Student: This site on the small subunit of an actinomycete NADH-dependent nitrite reductase is mostly loops, with acidic, basic and greasy side chains close together. How does a nanobody cover the greasy ones without burying charges unpaired?

The target: MTLLHDICVWTNACAYDHLLPGRGVGVLLDDGSQAALFRLDDGSLYAVGNVDPFSGAAVMSRGIVGDRAGRVTVQSPILKQAFSLEDGSCLDDPAVSVPVYAVRVTADGLVQVGRDFQERIA

The starting nanobody, numbered sequentially: QVQLVESGGGSVQAGGSLRLSCAASGYTLSNYIVAWFRQAPGKGDERVAVINTLYGVTNYADSVKGRFTISQDNAKNTVYLQMNSLKPEDTALYYCASIKNNSGSSGKVNWGQGTQVTVSS

Backbone model:
């Protein structure tokens, strides 16, 4: 029997209306991970790891949201490296990235941050 | 060569206990999120317990809180699931998965193959 899963584990973050455009909030997931959740000016949502891989500090939610060459980014508030909010890659060092988390809004307006466990095929 | 292997499954009467093991080879679990999942017939997969091996954070599904305990033994490179007060609804294929803390955008999940737990009334 082949076991197949596509499992996403959701953590409640906050009401959508509580997020300010261009601002981030920290979200502690129930697996001990800390995500940085952002709302952009167009209303879209992104979540990346809150730990800055260069400094080791959990500060990315305080980063500056921006755009670099058509890519939406967050810039670390301490060491100023920029990370793509879409795929987590560092625009300043291709060997470095942050995790990317799934984000959704429920019918009741609750923002949830998800950790995917990729489907496996035996 | 990276592998997760579950063991400790079997049949037990309701009210009994089992201890599952999730042992890693080819890598060290010291900086990982390790989770136990179960799949029962006719139901979707459920994460029953999770441990962050770096920070020591644990969490449980509501369905198993107070009955199941997840723990780690770094010397044996193994994560355990102690299952007490077992019920027939705990019958499932149990499997573990690991993902490295602070992985990139496509962090690799290492899956075990699973061990069957059957709880008879």
């Amino acid at each position: 029997m082949t076991l197949l899963h596509d499992i996403c584990v959701w953590t409640n973050a906050c009401a959508y209306d509580h997020l300010l455009p261009g601002r981030g909030v920290g979200v502690l997931l129930d697996d001990g991970s800390q995500a940085a959740l952002f709302r952009l000016d167009d209303g879209s949502l992104y979540a990346v790891g809150n730990v800055d891989p260069f400094s080791g500090a959990a500060v990315m939610s305080r980063g500056i949201v921006g755009d670099r060459a058509g890519r939406v980014t967050v810039q670390s508030p301490i060491l100023k490296q920029a990370f793509s909010l879409e795929d987590g890659s560092c625009l300043d060092d291709p060997a470095v990235s942050v995790p990317v988390y799934a984000v959704r809004v429920t019918a009741d307006g609750l923002v949830q941050v998800g950790r995917d466990f990729q489907e496996r095929i035996a | 060569q990276v592998q997760l292997v579950e063991s400790g499954g079997g049949s037990v009467q309701a009210g009994g206990s089992l201890r599952l093991s999730c042992a890693a080879s080819g890598y060290t679990l010291s900086n990982y999120i390790v989770a136990w999942f179960r799949q029962a017939p006719g139901k979707g997969d459920e994460r029953v317990a999770v441990i962050n091996t770096l920070y020591g954070v644990t969490n449980y599904a509501d369905s198993v809180k107070g009955r199941f305990t997840i723990s780690q033994d770094n010397a044996k490179n193994t994560v355990y699931l102690q299952m007490n007060s077992l019920k027939p609804e705990d019958t499932a294929l149990y499997y573990c998965a690991s993902i490295k803390n602070n992985s990139g955008s496509s962090g690799k999940v290492n899956w075990g193959q699973g061990t069957q737990v059957t709880v008879s009334s």

Tutor: Single and paired edits to the nanobody probe that, each mutant being compared with the best design so far, the reference. All structures and changes in binding here are predicted, not measured.

Student: Take proline in place of Ile33 and leucine in place of Val50, both of which rest against target Asp31. Would this mutant bind more weakly or more strongly?

Tutor: Far more weakly, the prediction says, with no reliable pose. Proline may distort CDR1, or leucine may fit poorly beside Asp31.

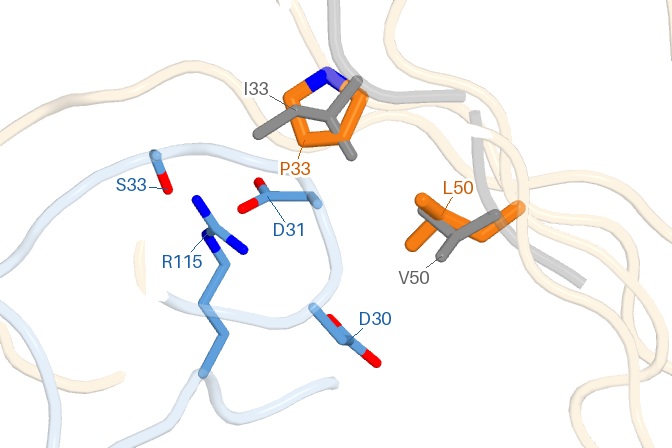
Proline at 33 and leucine at 50 near target Asp31 and Arg115, with old side chains gray, new ones orange and target residues blue. Here and below, any dashes link polar atoms that lie close in one sampled model; only those that persist from model to model count as bonds in the text.

Student: Next, glycine in place of Ala35, which touches target Phe117, and tyrosine in place of Asn52, which hydrogen-bonds to the target's Asp31 backbone. Does that reduce affinity?

Tutor: Yes, predicted affinity falls sharply, and no convincing complex emerges. Glycine removes a methyl from beside the ring, and tyrosine probably cannot reproduce the hydrogen bond.

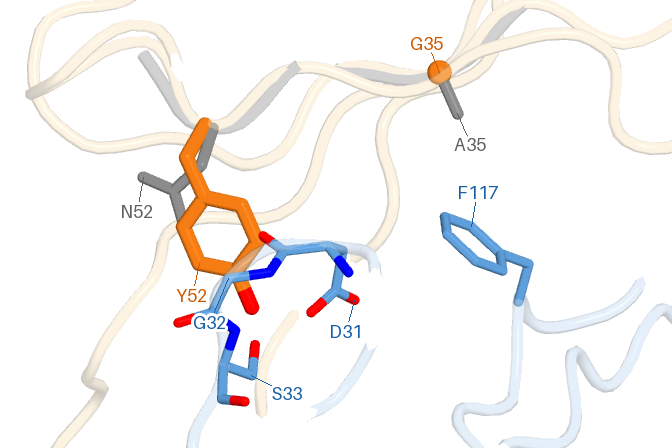
Glycine at 35 and tyrosine at 52, overlaid on the reference pose near target Asp31 and Phe117.

Student: Aspartate in place of both Val57, against target Gly32, and Asn102, which grazes target Val51 and Pro99: which describes that mutant, stronger or weaker?

Tutor: A much weaker binder, as modelled, without a dependable pose. Extra negative charge may be unwelcome near this acidic site.

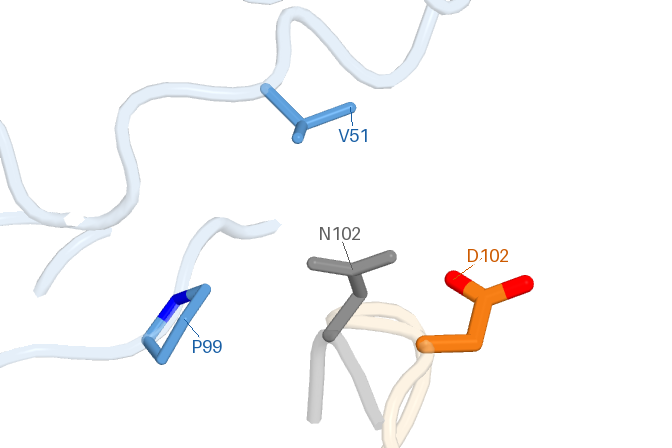
Aspartate at 102, overlaid on the reference pose near target Val51 and Pro99.

Student: I wonder whether binding weakens with tyrosine in place of Val57, by target Gly32, and serine in place of Gly104, which skims target Ser97, Val98 and Pro99.

Tutor: Not weaker, just about equivalent in the prediction, so the reference stays. The pose differs, though: Tyr57 lies on target Gln118 and Ser104 brushes target Leu45. That says little about their fit in the original arrangement.

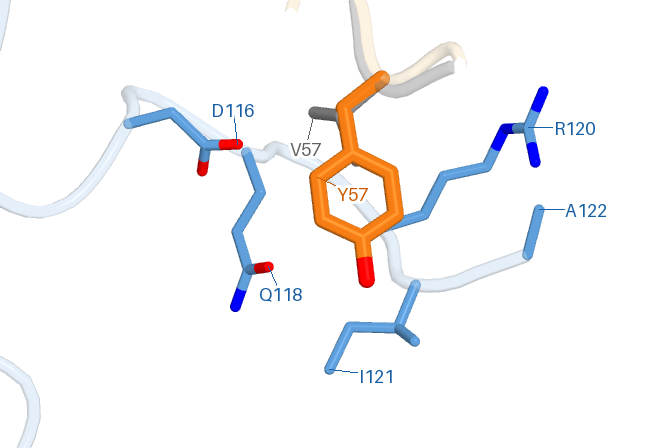
Tyrosine at 57 near target Gln118 and Arg120, with the old binder overlaid on the new pose.

Student: Would methionine in place of that same Gly104, with leucine in place of Val109, which sits on target Phe117, bind more weakly or more strongly?

Tutor: Much more weakly, most likely; the model finds no trustworthy placement. Both edits enlarge CDR3 residues, so crowding is plausible.

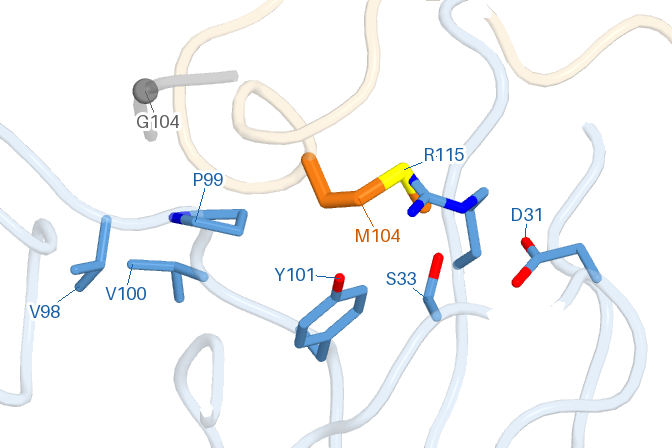
Methionine at 104, overlaid on the reference pose near target Val98, Pro99 and Tyr101.

Student: Does threonine in place of Ala35, with proline in place of Val109, reduce affinity? Both old residues touch target Phe117.

Tutor: Yes, computed affinity drops, and the pose is uncertain. Threonine may crowd the ring, or proline may disturb the backbone beside it.

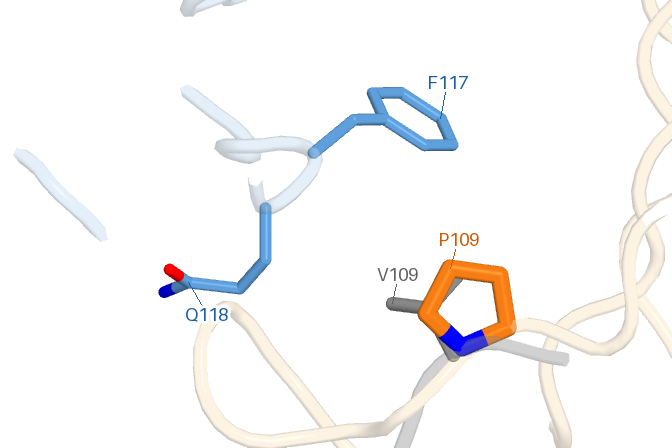
Proline at 109 near target Phe117 and Gln118.

Student: Consider glutamine in place of Asn52, the partner of target Asp31's backbone, and histidine in place of Gly104, near target Pro99. Stronger or weaker?

Tutor: A far weaker binder is predicted, with no settled pose. Glutamine keeps the amide but may overshoot its partner, and histidine adds bulk.

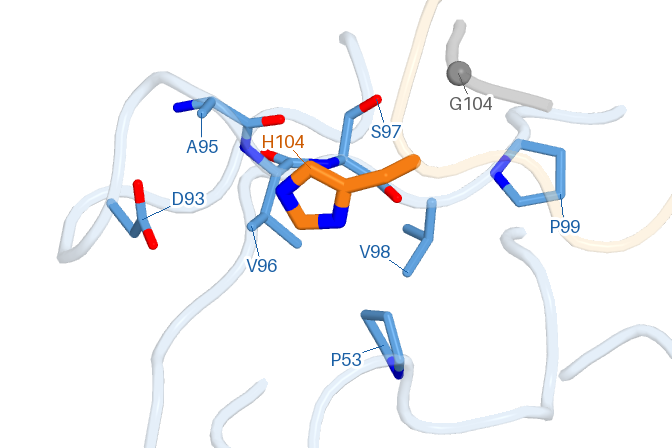
Histidine at 104, overlaid on the reference pose near target Ser97, Val98 and Pro99.

Student: Might glutamine in place of Ile99, which only brushes target Arg115 and Phe117, and threonine in place of Val109, on that same ring, weaken binding?

Tutor: Not weaker; predicted stronger, in fact, and this mutant becomes the reference. Gln99 lies against both target residues and hydrogen-bonds to Arg115 and the Asp116 backbone, while Thr109 keeps the ring contact. Binder Ile33, Val57 and Ala97 gain contacts with target Arg115, Asp31 and Phe117, respectively. An amide plausibly suits this polar rim better than a hydrocarbon, though neither edit is tested alone.

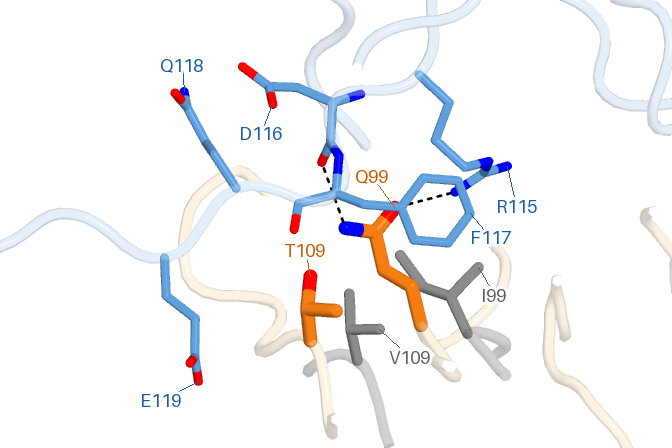
Glutamine at 99 and threonine at 109 near target Arg115, Asp116 and Phe117.

Student: Binder Asn59 touches target Asp30 and hydrogen-bonds to its backbone. Would lysine in place of Asn59 bind more weakly or more strongly?

Tutor: More weakly, by the prediction. Lysine still touches Asp30 but loses the hydrogen bond, and binder Ser105 leaves target Val100. No salt bridge compensates, perhaps because binder Arg47 already pairs with Asp30.

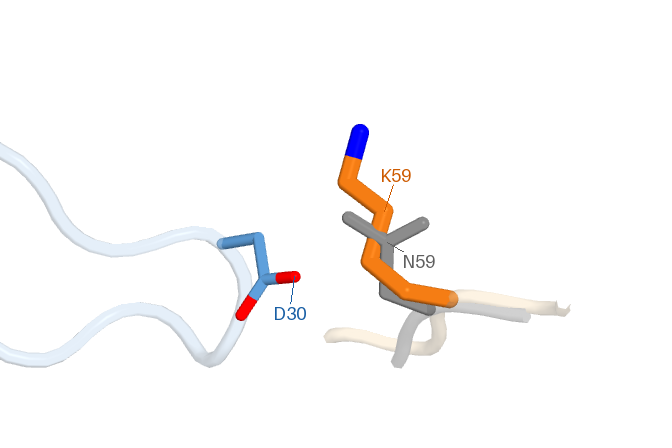
Lysine at 59 beside target Asp30.

Student: Now tyrosine in place of Ile33, which contacts target Asp31, Arg115 and Phe117, and tryptophan in place of Ala97, also on Phe117. Does affinity fall?

Tutor: Yes, steeply in the model, which yields no credible pose. Two large rings probably overfill an occupied space.

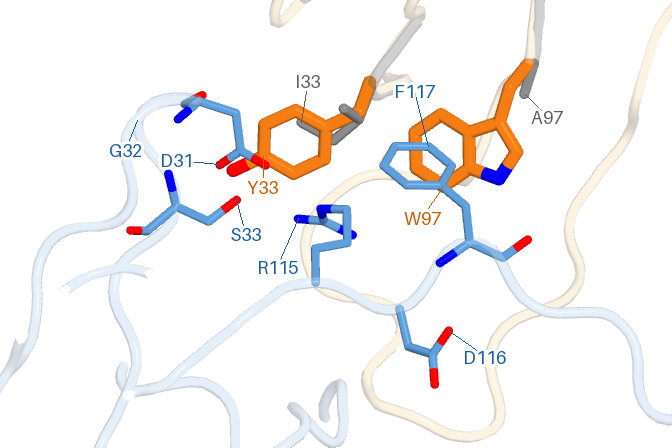
Tyrosine at 33 and tryptophan at 97, overlaid on the reference pose near target Asp31, Arg115 and Phe117.

Student: Take tyrosine in place of Gln99, bonded to target Arg115 and Asp116, and tryptophan in place of Gly104, whose backbone now bonds to target Ser97 and Val98. A stronger binder or a weaker one?

Tutor: A much weaker one, as computed, in a shifted pose. Tyr99 hydrogen-bonds to target Asp31, and Trp104 meets target Val51, Pro53 and Val98. But the old hydrogen bonds go, as do contacts from binder Ile33, Ala35 and Val57. The new contacts apparently cannot repay those losses.

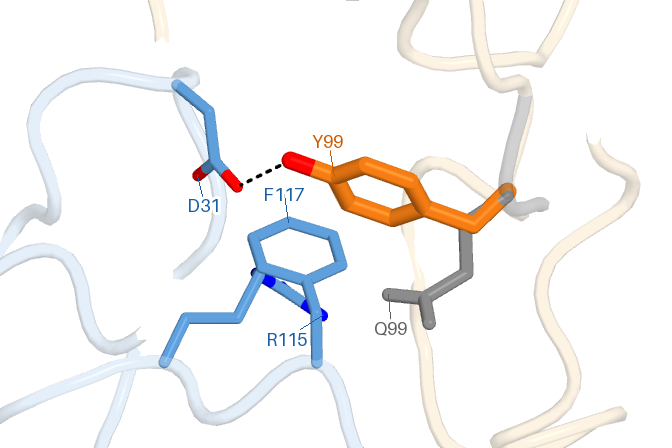
Tyrosine at 99 near target Asp31, Arg115 and Phe117, with the old binder overlaid on the new pose.

Student: Could you tell me whether glutamate in place of Asn101, barely reaching target Ser33, and glycine in place of Ser105, against target Val100, weaken binding?

Tutor: They are predicted to strengthen it, and both pass into the reference. Glu101 hydrogen-bonds to target Ser33, and Gly105 bonds backbone to backbone with target Val98 and Val100. Glutamate's reach and glycine's flexibility could each contribute.

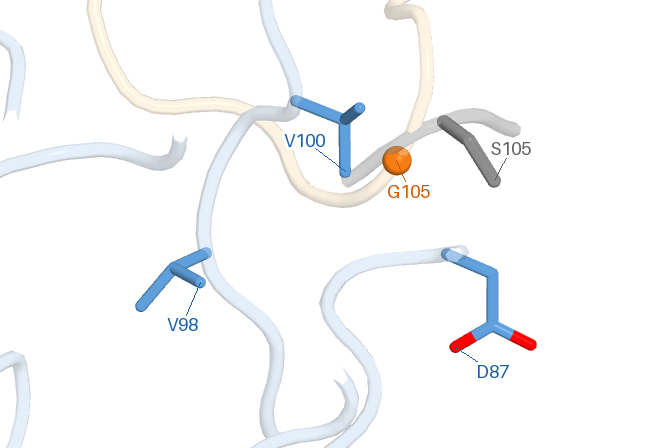
Glycine at 105 near target Asp87, Val98 and Val100.

Student: Would isoleucine in place of Val50 and aspartate in place of Asn52 bind more weakly or more strongly? Both touch target Asp31, the asparagine bonding to its backbone.

Tutor: Far more weakly, most likely, with no firm pose modelled. Aspartate lacks the amide's hydrogen-bond donor and brings like charges together; isoleucine may also crowd.

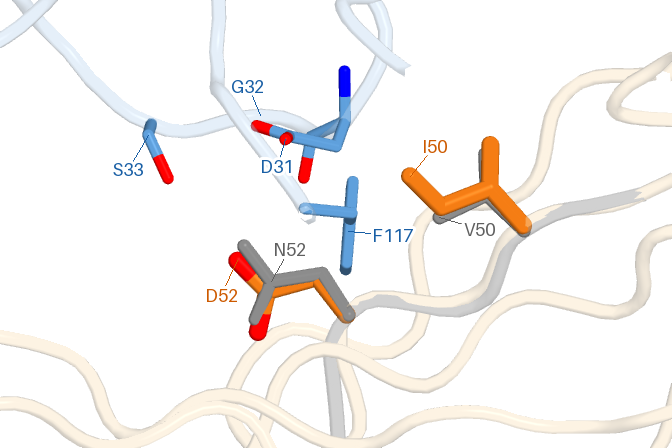
Isoleucine at 50 and aspartate at 52, overlaid on the reference pose near target Asp31, Gly32 and Ser33.

Student: Does tyrosine in place of Ser103, which grazes target Val98 and Pro99, reduce affinity?

Tutor: No, it raises predicted affinity and joins the reference. Tyr103 only brushes target Ser97, Pro99 and Arg115. Elsewhere, binder Gln113's backbone gains a hydrogen bond to target Arg120, while binder Gly105 loses its bond to target Val98. These contacts do not clearly explain the gain.

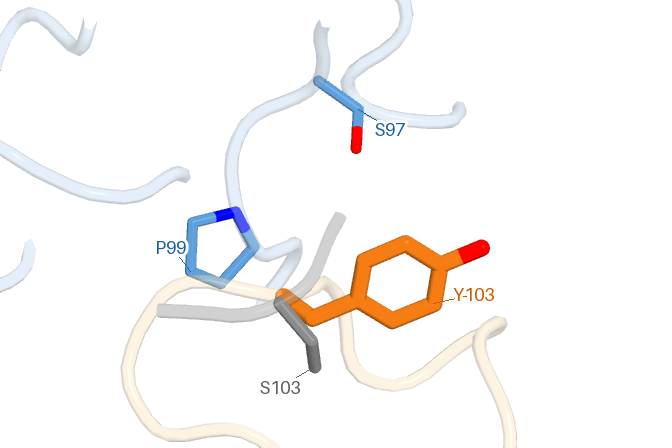
Tyrosine at 103 near target Ser97 and Pro99.

Student: With threonine in place of Asn52 alone, at that bond to target Asp31's backbone, is the binder stronger or weaker?

Tutor: Far weaker in the prediction, and without a reliable pose. This isolates position 52. Since tyrosine, glutamine and aspartate also appear in much weaker mutants, the bond probably needs both asparagine's amide and its length.

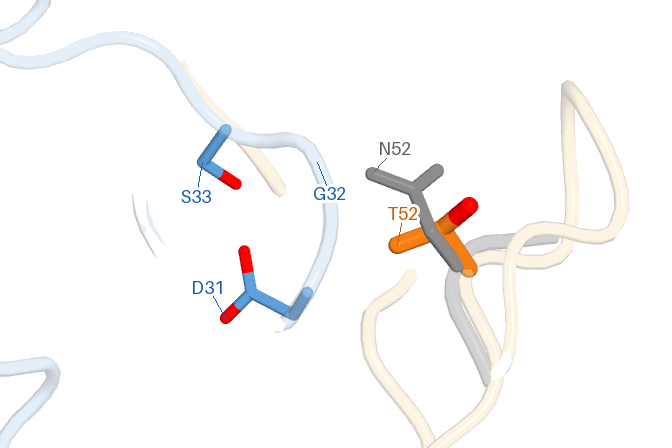
Threonine at 52, overlaid on the reference pose near target Asp31, Gly32 and Ser33.

Student: I wonder whether glutamate in place of Lys100, just touching target Arg115, and methionine in place of Asn102, skimming target Ser97 through Pro99, weaken binding.

Tutor: Yes, a much weaker binder is expected. The pose shifts and neither new residue holds a steady contact. Hydrogen bonds from binder Thr109 and Trp111 to target Gln118 vanish, as does binder Gln113's to target Arg120. The old residues may help shape CDR3.

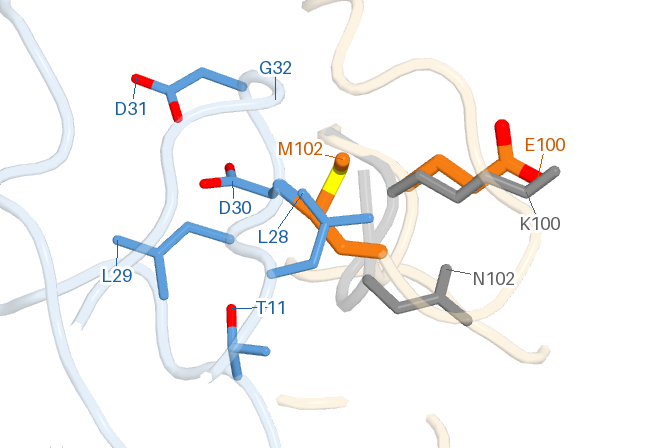
Glutamate at 100 and methionine at 102 near target Leu28 through Gly32, with the old binder overlaid on the new pose.

Student: Which design is best overall?

Tutor: The one carrying Gln99, Glu101, Tyr103, Gly105 and Thr109. It is predicted to bind far better than the start, with a confidently modelled interface.

Its sequence: QVQLVESGGGSVQAGGSLRLSCAASGYTLSNYIVAWFRQAPGKGDERVAVINTLYGVTNYADSVKGRFTISQDNAKNTVYLQMNSLKPEDTALYYCASQKENYGGSGKTNWGQGTQVTVSS

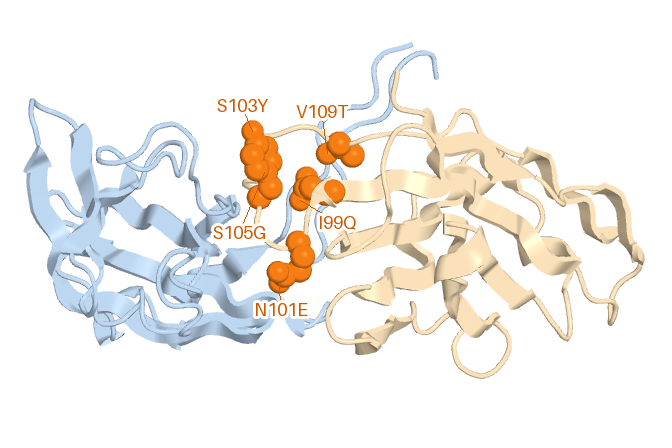
The whole final complex, target pale blue and binder pale orange, with side chains that differ from the start as orange spheres.

Student: So what does this target want?

Tutor: The predictions favor a snug nonpolar pocket for target Phe117, with binder Ala35 and Ala97 small beside aromatic Phe37 and Trp111. Around target Asp30 and Asp31, they favor asparagines at binder positions 52 and 59 for backbone hydrogen bonds, with Arg47's salt bridge and aliphatic Ile33, Val50 and Val57 retained. In CDR3, they favor polar Gln99, Glu101 and Thr109, facing target Arg115, Ser33 and Gln118 respectively, and tyrosine at 103 ahead of flexible glycines.

They disfavor replacing either asparagine. Less certainly, since the edits come paired, they disfavor bulk at binder positions 33, 97 and 104, proline at 33 or 109, and added acid at 52 or 57.